Engineer: The target is the invasion associated locus B (IalB) protein from Rhodobacterales: MGVLKWVLAATLLACPVAAQESYWQYGDWAVQVTAFDTREDLRVECSAHTGGDGMPSLRLSISNGDAGPPEHYPQLTLHETAPRGHNTQMQNGQAVVMIVDQSLAYYALVDGYFDEHGILNATAELRWQDAVYALIGMQAGQQMDVRLLQPDRASTRITLASLNGFTAAYGKMMDSCGHSLELVEPALD

The starting nanobody is: QVQLVESGGGSVQAGGSLRLSCAASGYTLSEFPVGWFRQAPGKEREGVAALISIFDLSYYADSVKGRFTVSLDNAKNTVYLQMNSLKPEDTALYYCAAGRVFVRGVLNPREYDYWGQGTQVTVSA

Co-folded model of the target and the binder:
């Protein structure tokens, strides 16, 4: 008479992470909020963007896990993709300037890479030191002109983005991830 | 109050070297494009070299590539122009300039808002 010991081996099944997406449109800016329930916590990723759909996109993002203002402001990122076998306008190691209403300007270094699908991407992200000033300017501005720098000739326009709806989109993005809307400029010495 | 002060100009024989300095106050050169410009008598001001130091990106006029090098000492907030293999054609008043946004080009003097008084460089044959 054998005693059958059932050892229930808890097979670690990789449970799919439940992702819930929510979407809002504010003028020319869209907000996307994605919630991931990992059983231990709720991870929320929030973004605001304009452009894309075959054109370069401008995007901000933040998560509920980020420190948030005044320690962390979302950094504006320009993102360009090219169809397979084609090149982006921006090339790795170049610089772009992001201009709000012909007066406020911020620089970014272009990072070029192939993604896991063999698609060429180029991104240009504002420095963290510029983030708060850019956000203040974008809330007050109407357009952002993004240009690839040239030494001796006119810069090449990568995109001209509308800032219509940016303030509302920024507010929704930050609220959705539990962050302050306050924009605090660093003190001047 | 932004101030840019050039120094290091002088007279030198062809083939010689000079190093120009531009000390900035009221302006952080590491945060913004900074450039060297020159103006010979009877000519328009022209771009020589520019630096976007936060990305380690340098730009040079074709006439000075390989001979001139722009650099920044962040601790001293001072930009340098090392000029080697000098030619009589390099004789000019040299200016340091700082500015933002450059629709016309990084070496275009109309892009720059703040200017020094200039330092004279004279290269004898």
């Amino acid at each position: 008479m054998g005693v059958l010991k059932w050892v229930l081996a808890a097979t670690l099944l990789a449970c799919p992470v439940a992702a819930q997406e929510s979407y809002w449109q504010y003028g020319d800016w869209a907000v996307q909020v994605t919630a991931f329930d990992t059983r231990e916590d709720l991870r929320v990723e929030c973004s605001a963007h304009t452009g894309g759909d075959g054109m370069p996109s401008l995007r901000l993002s933040i998560s509920n896990g980020d420190a948030g203002p005044p320690e962390h402001y979302p950094q504006l990122t320009l993102h360009e993709t090219a169809p397979r076998g084609h090149n982006t306008q921006m090339q790795n190691g170049q610089a772009v300037v992001m201009i709000v209403d012909q007066s406020l300007a911020y620089y970014a270094l272009v990072d070029g890479y192939f993604d896991e699908h063999g698609i060429l991407n180029a991104t240009a992200e504002l420095r963290w030191q510029d983030a708060v000033y850019a956000l203040i300017g974008m809330q007050a501005g109407q357009q952002m002109d993004v240009r690839l720098l040239q030494p001796d000739r006119a810069s090449t326009r990568i995109t001209l983005a509308s800032l219509n709806g940016f303030t509302a989109a920024y507010g929704k993005m930050m609220d959705s991830c539990g962050h302050s809307l306050e924009l605090v400029e660093p003190a001047l010495d | 109050q932004v101030q840019l002060v050039e120094s290091g100009g002088g007279s030198v024989q062809a083939g010689g070297s000079l190093r120009l300095s531009c000390a900035a106050s009221g302006y952080t050169l590491s945060e913004f494009p900074v450039g060297w410009f020159r103006q010979a008598p009877g000519k328009e001001r022209e771009g020589v070299a520019a630096l976007i130091s936060i990305f380690d990106l340098s730009y040079y006029a074709d006439s000075v590539k390989g001979r001139f090098t722009v650099s920044l000492d962040n601790a001293k907030n001072t930009v340098y122009l090392q000029m080697n293999s000098l030619k009589p054609e390099d004789t000019a008043l040299y200016y340091c300039a700082a500015g933002r946004v450059f629709v016309r080009g990084v070496l275009n003097p109309r892009e720059y808002d703040y200017w020094g008084q200039g330092t004279q460089v004279t290269v004898s044959a």

Where does it sit?

Analyst: Against target strands that include A95 and Y107, and loops carrying R127 and L149 to S155. Numbering runs sequentially along each chain, without an antibody scheme. All structures and outcomes here are computed predictions, untested by experiment.

Engineer: Substitutions are always in the binder, and each mutant is compared with the parent, the best design so far. What does L107P do?

Analyst: L107, in CDR3, rests against target P151 and shares a backbone hydrogen bond with it. The mutant ranks far worse, with no reliable pose. Proline lacks both leucine's reach and a backbone NH, so it probably disrupts both contacts.

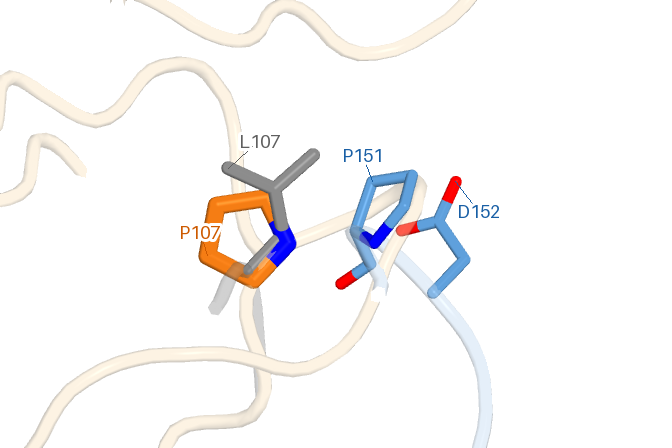
L107P beside target P151 and D152, with the old side chain gray, the new one orange and target residues blue. Each close-up shows one of several predicted models, with close polar atoms joined by dashes; a bond that most other predictions lack is treated as absent in the text.

Engineer: What about E31N, in CDR1?

Analyst: E31 forms a salt bridge with target R127. Predicted affinity falls, and the placement becomes uncertain. Neutral asparagine cannot preserve the charge pairing, a likely cause.

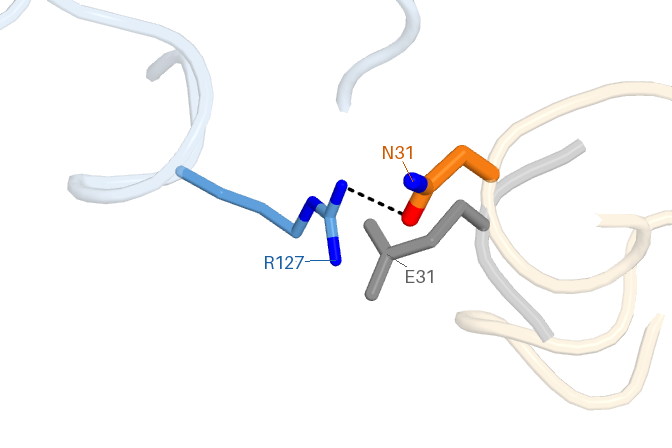
E31N with target R127.

Engineer: Back at L107 and its contact with target P151, how does L107N fare?

Analyst: It is predicted to impair binding, and no dependable pose emerges. Asparagine resembles leucine in outline, but its polar amide presumably suits the proline ring less well.

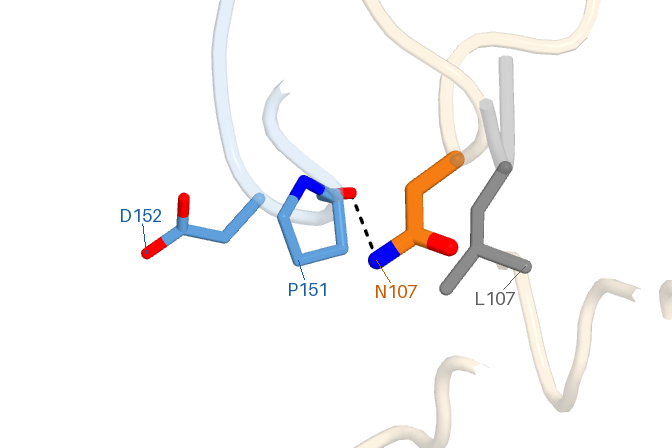
L107N with target P151 and D152.

Engineer: And V101I/F102Y/N108V, all in CDR3?

Analyst: V101 hydrogen-bonds through its backbone to target Y107. F102 grazes target Y107, L149 and S155, and N108 grazes P151. This mutant ranks worse, its position unresolved. Extra bulk might disturb the loop, but no single substitution can be blamed.

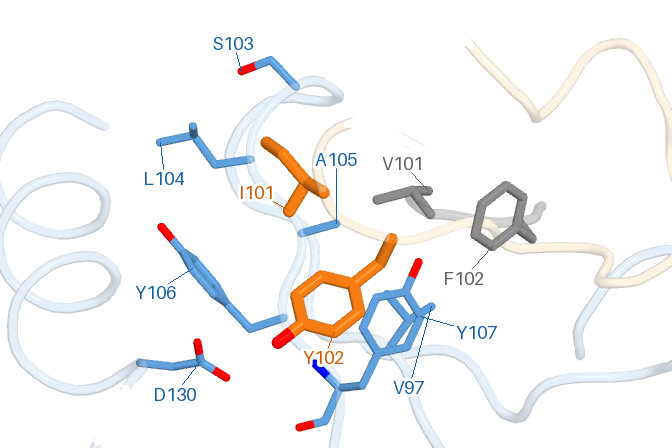
V101I and F102Y near target S103, A105 and Y107.

Engineer: What happens with L107G?

Analyst: It removes the side chain lying on target P151. Predicted affinity falls steeply, with no trustworthy pose. Glycine can still make backbone hydrogen bonds, so lost packing or added flexibility may be responsible.

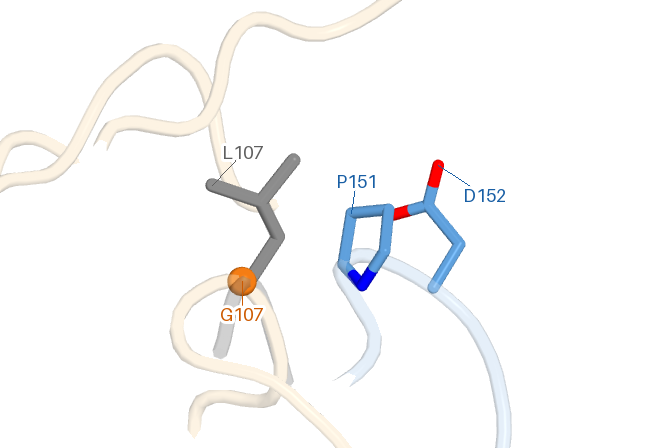
L107G with target P151 and D152.

Engineer: How about R104I, also in CDR3?

Analyst: R104 only brushes target R153 and A154. The substitution is predicted to improve binding, and this mutant becomes the parent. The pose shifts: I104 packs against target I99 and R147 and makes a backbone hydrogen bond with Q150. Binder I52, F55 and F102 gain packing with target L149, R127 and Q102 respectively, while binder V101, V103 and V106 each lose a backbone hydrogen bond. Removing a positive charge near target arginines may help, as may the new packing.

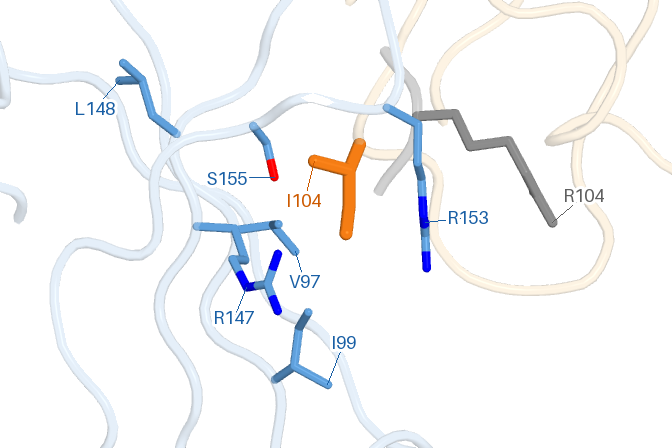
R104I among target I99, R147 and R153.

Engineer: On that parent, what does I54W/Y59S/I104M give?

Analyst: In CDR2, I54 leans on target R127, and Y59 now just skims A95 and L149. I104 has the contacts just described. The mutant is predicted to bind much worse and has no clear pose. Tryptophan could crowd its site or serine leave a gap, but their effects cannot be separated from methionine's.

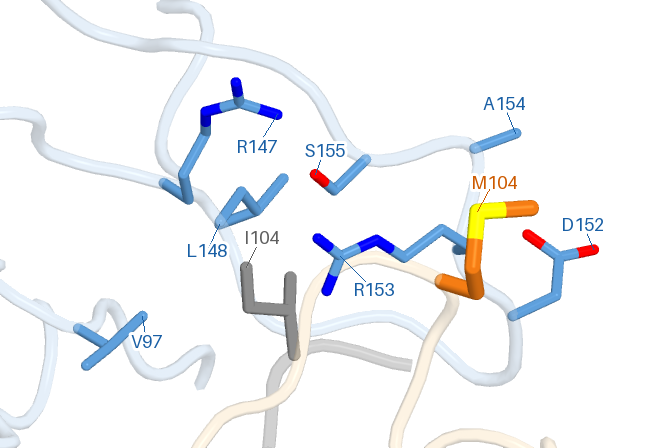
I104M near target V97, R147 and R153.

Engineer: And Y59Q alone?

Analyst: The tyrosine has only that light contact with target A95 and L149. Its replacement ranks far worse, without a credible pose. The contacts do not explain this, though the ring may support neighboring loops.

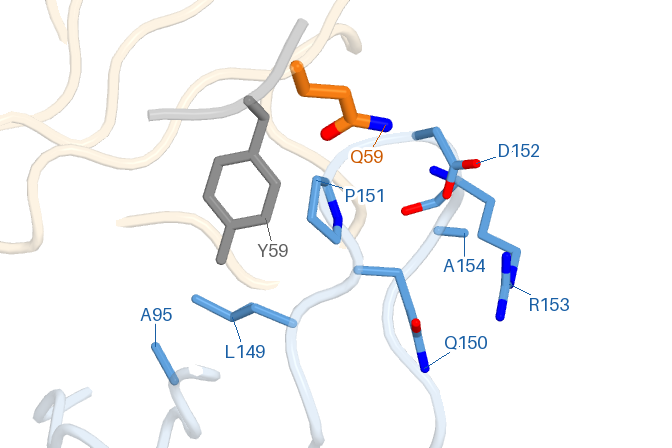
Y59Q with target A95, L149 and P151.

Engineer: What about P33E, in CDR1?

Analyst: P33 sits against target Y107. By the model, the mutant is much less likely to bind, and its placement is unreliable. A flexible, charged side chain is probably a poor substitute for a rigid ring against an aromatic one.

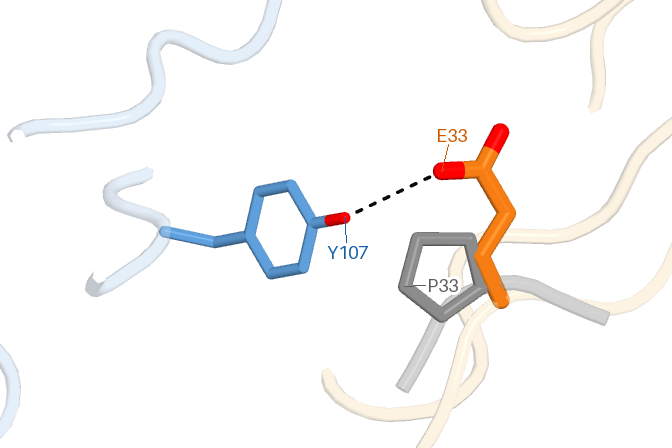
P33E with target Y107.

Engineer: How does E31D/I54Q/E111Q compare?

Analyst: In this parent, E31 only grazes target R127, I54 packs against it, and E111 in CDR3 brushes target R153. Predicted affinity drops sharply. Q54 still meets R127, but D31 and Q111 make no lasting contact, and binder I104 loses its hydrogen bond with target Q150. Aspartate's shorter reach may contribute, though the cause is not isolated.

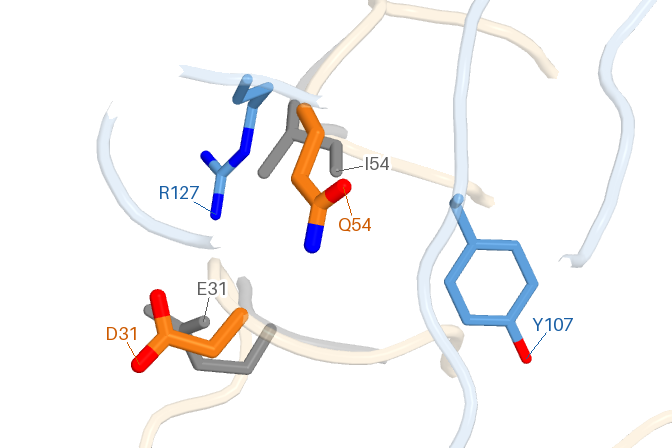
E31D and I54Q with target Y107 and R127.

Engineer: And F55R/L57F/V106R?

Analyst: In CDR2, F55 covers target A95, Y107, A108, L109 and R127, and L57 touches L109. V106 packs against target L149 and hydrogen-bonds to the Q150 backbone. The combination is predicted to impair binding severely, leaving no convincing pose. Two arginines on largely nonpolar patches are plausible culprits, but the larger ring at 57 could also matter.

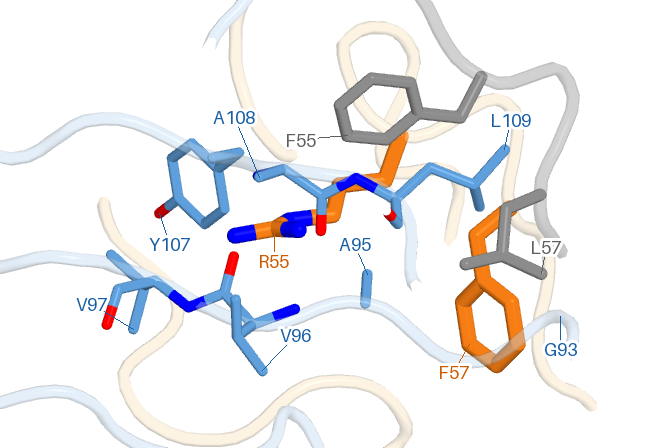
F55R and L57F by target A95, Y107 and L109.

Engineer: What of L57I/V103Y/E111S?

Analyst: L57 touches target L109, V103 makes a backbone hydrogen bond to target Y107, and E111 brushes R153. This mutant ranks better and is carried forward. I57 reaches both target A95 and L109. Y103 lies against target I99 and R147 and pairs with the S155 backbone, while S111 has no persistent contact.

Binder V101, F102 and G105 gain hydrogen bonds to target Y107, S155 and R153 respectively. Binder I52, F102 and I104 lose their packing with target L149, Q102 and R147. Tyrosine may fill the surface better, but credit belongs to the three substitutions together.

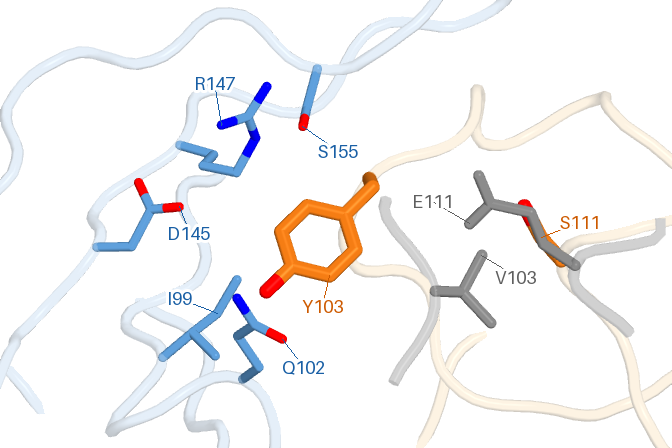
V103Y and E111S, with target I99, R147 and S155.

Engineer: With that parent, what does L107F do?

Analyst: L107 still has its packing and hydrogen bond with target P151. The mutant is predicted to bind far worse, with its pose undetermined. The aromatic ring may be too bulky here.

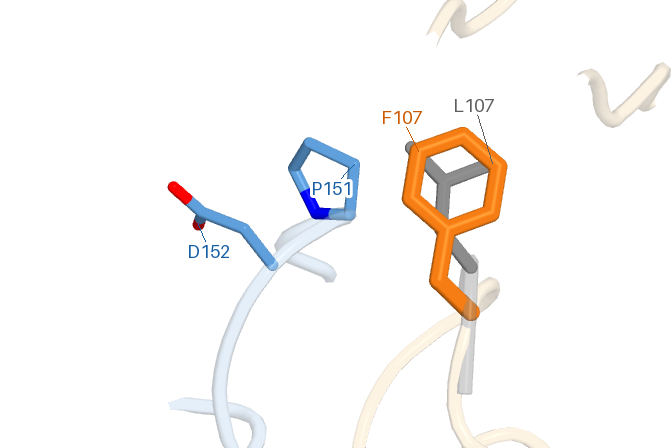
L107F with target P151 and D152.

Engineer: And L107I, at the same contact with target P151?

Analyst: It ranks much worse, again lacking a reliable pose. Isoleucine matches leucine's size but branches nearer the backbone, suggesting that shape matters as well as hydrophobicity.

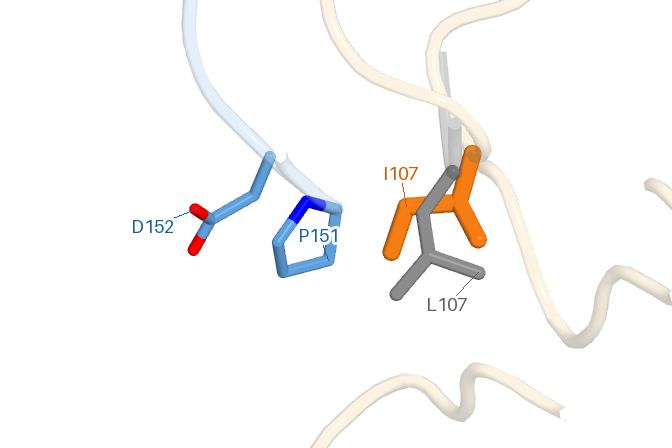
L107I with target P151 and D152.

Engineer: What happens with I104E?

Analyst: By now I104 only skims target R153 and A154. Predicted affinity rises, making this the parent. E104 lightly touches those residues and target S155, with no salt bridge, so direct contacts do not explain the gain. General attraction to nearby target arginines would fit the progression from arginine to isoleucine to glutamate.

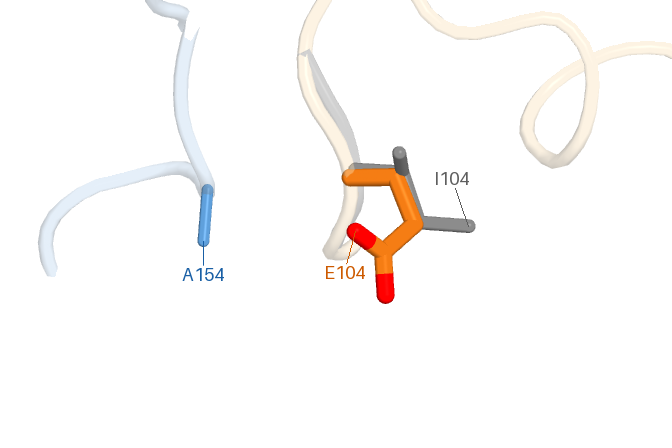
I104E with target A154.

Engineer: And I54V?

Analyst: I54 rests on target R127. Predicted binding is essentially unchanged, so the parent stays. Valine keeps the contact, suggesting that isoleucine's extra carbon adds little.

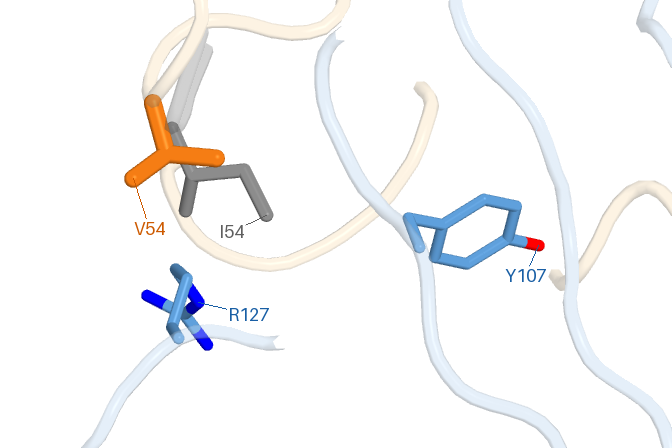
I54V with target Y107 and R127.

Engineer: Which design is best overall?

Analyst: The one carrying L57I/V103Y/R104E/E111S. It ranks far better than the start and has a confidently modelled interface: QVQLVESGGGSVQAGGSLRLSCAASGYTLSEFPVGWFRQAPGKEREGVAALISIFDISYYADSVKGRFTVSLDNAKNTVYLQMNSLKPEDTALYYCAAGRVFYEGVLNPRSYDYWGQGTQVTVSA

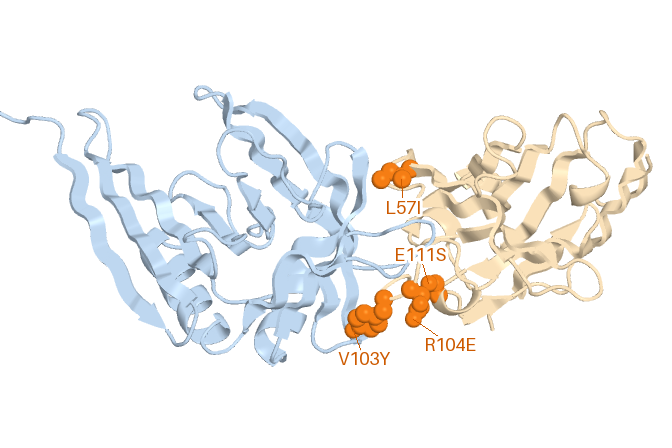
The final complex, with target pale blue, binder pale orange and side chains that differ from the start as orange spheres.

Engineer: So what does this target want from a binder?

Analyst: The predictions favor a CDR3 whose backbone pairs with target Q150, P151, R153 and S155, with leucine specifically at binder 107. They favor aromatic rings at binder 102 and 103 over target I99, and glutamate at 104, although tyrosine 103 appears only in a combined mutant.

Nonpolar contacts carry much of the rest: binder P33 on target Y107, F55 and I57 around target L109, and V106 on target L149. Binder 31 is best kept as glutamate facing target R127 and 59 as tyrosine, while 54 accepts isoleucine or valine.

The predictions argue against reshaping binder 107, neutralizing 31, putting arginine at 104, or placing charges on the nonpolar patches.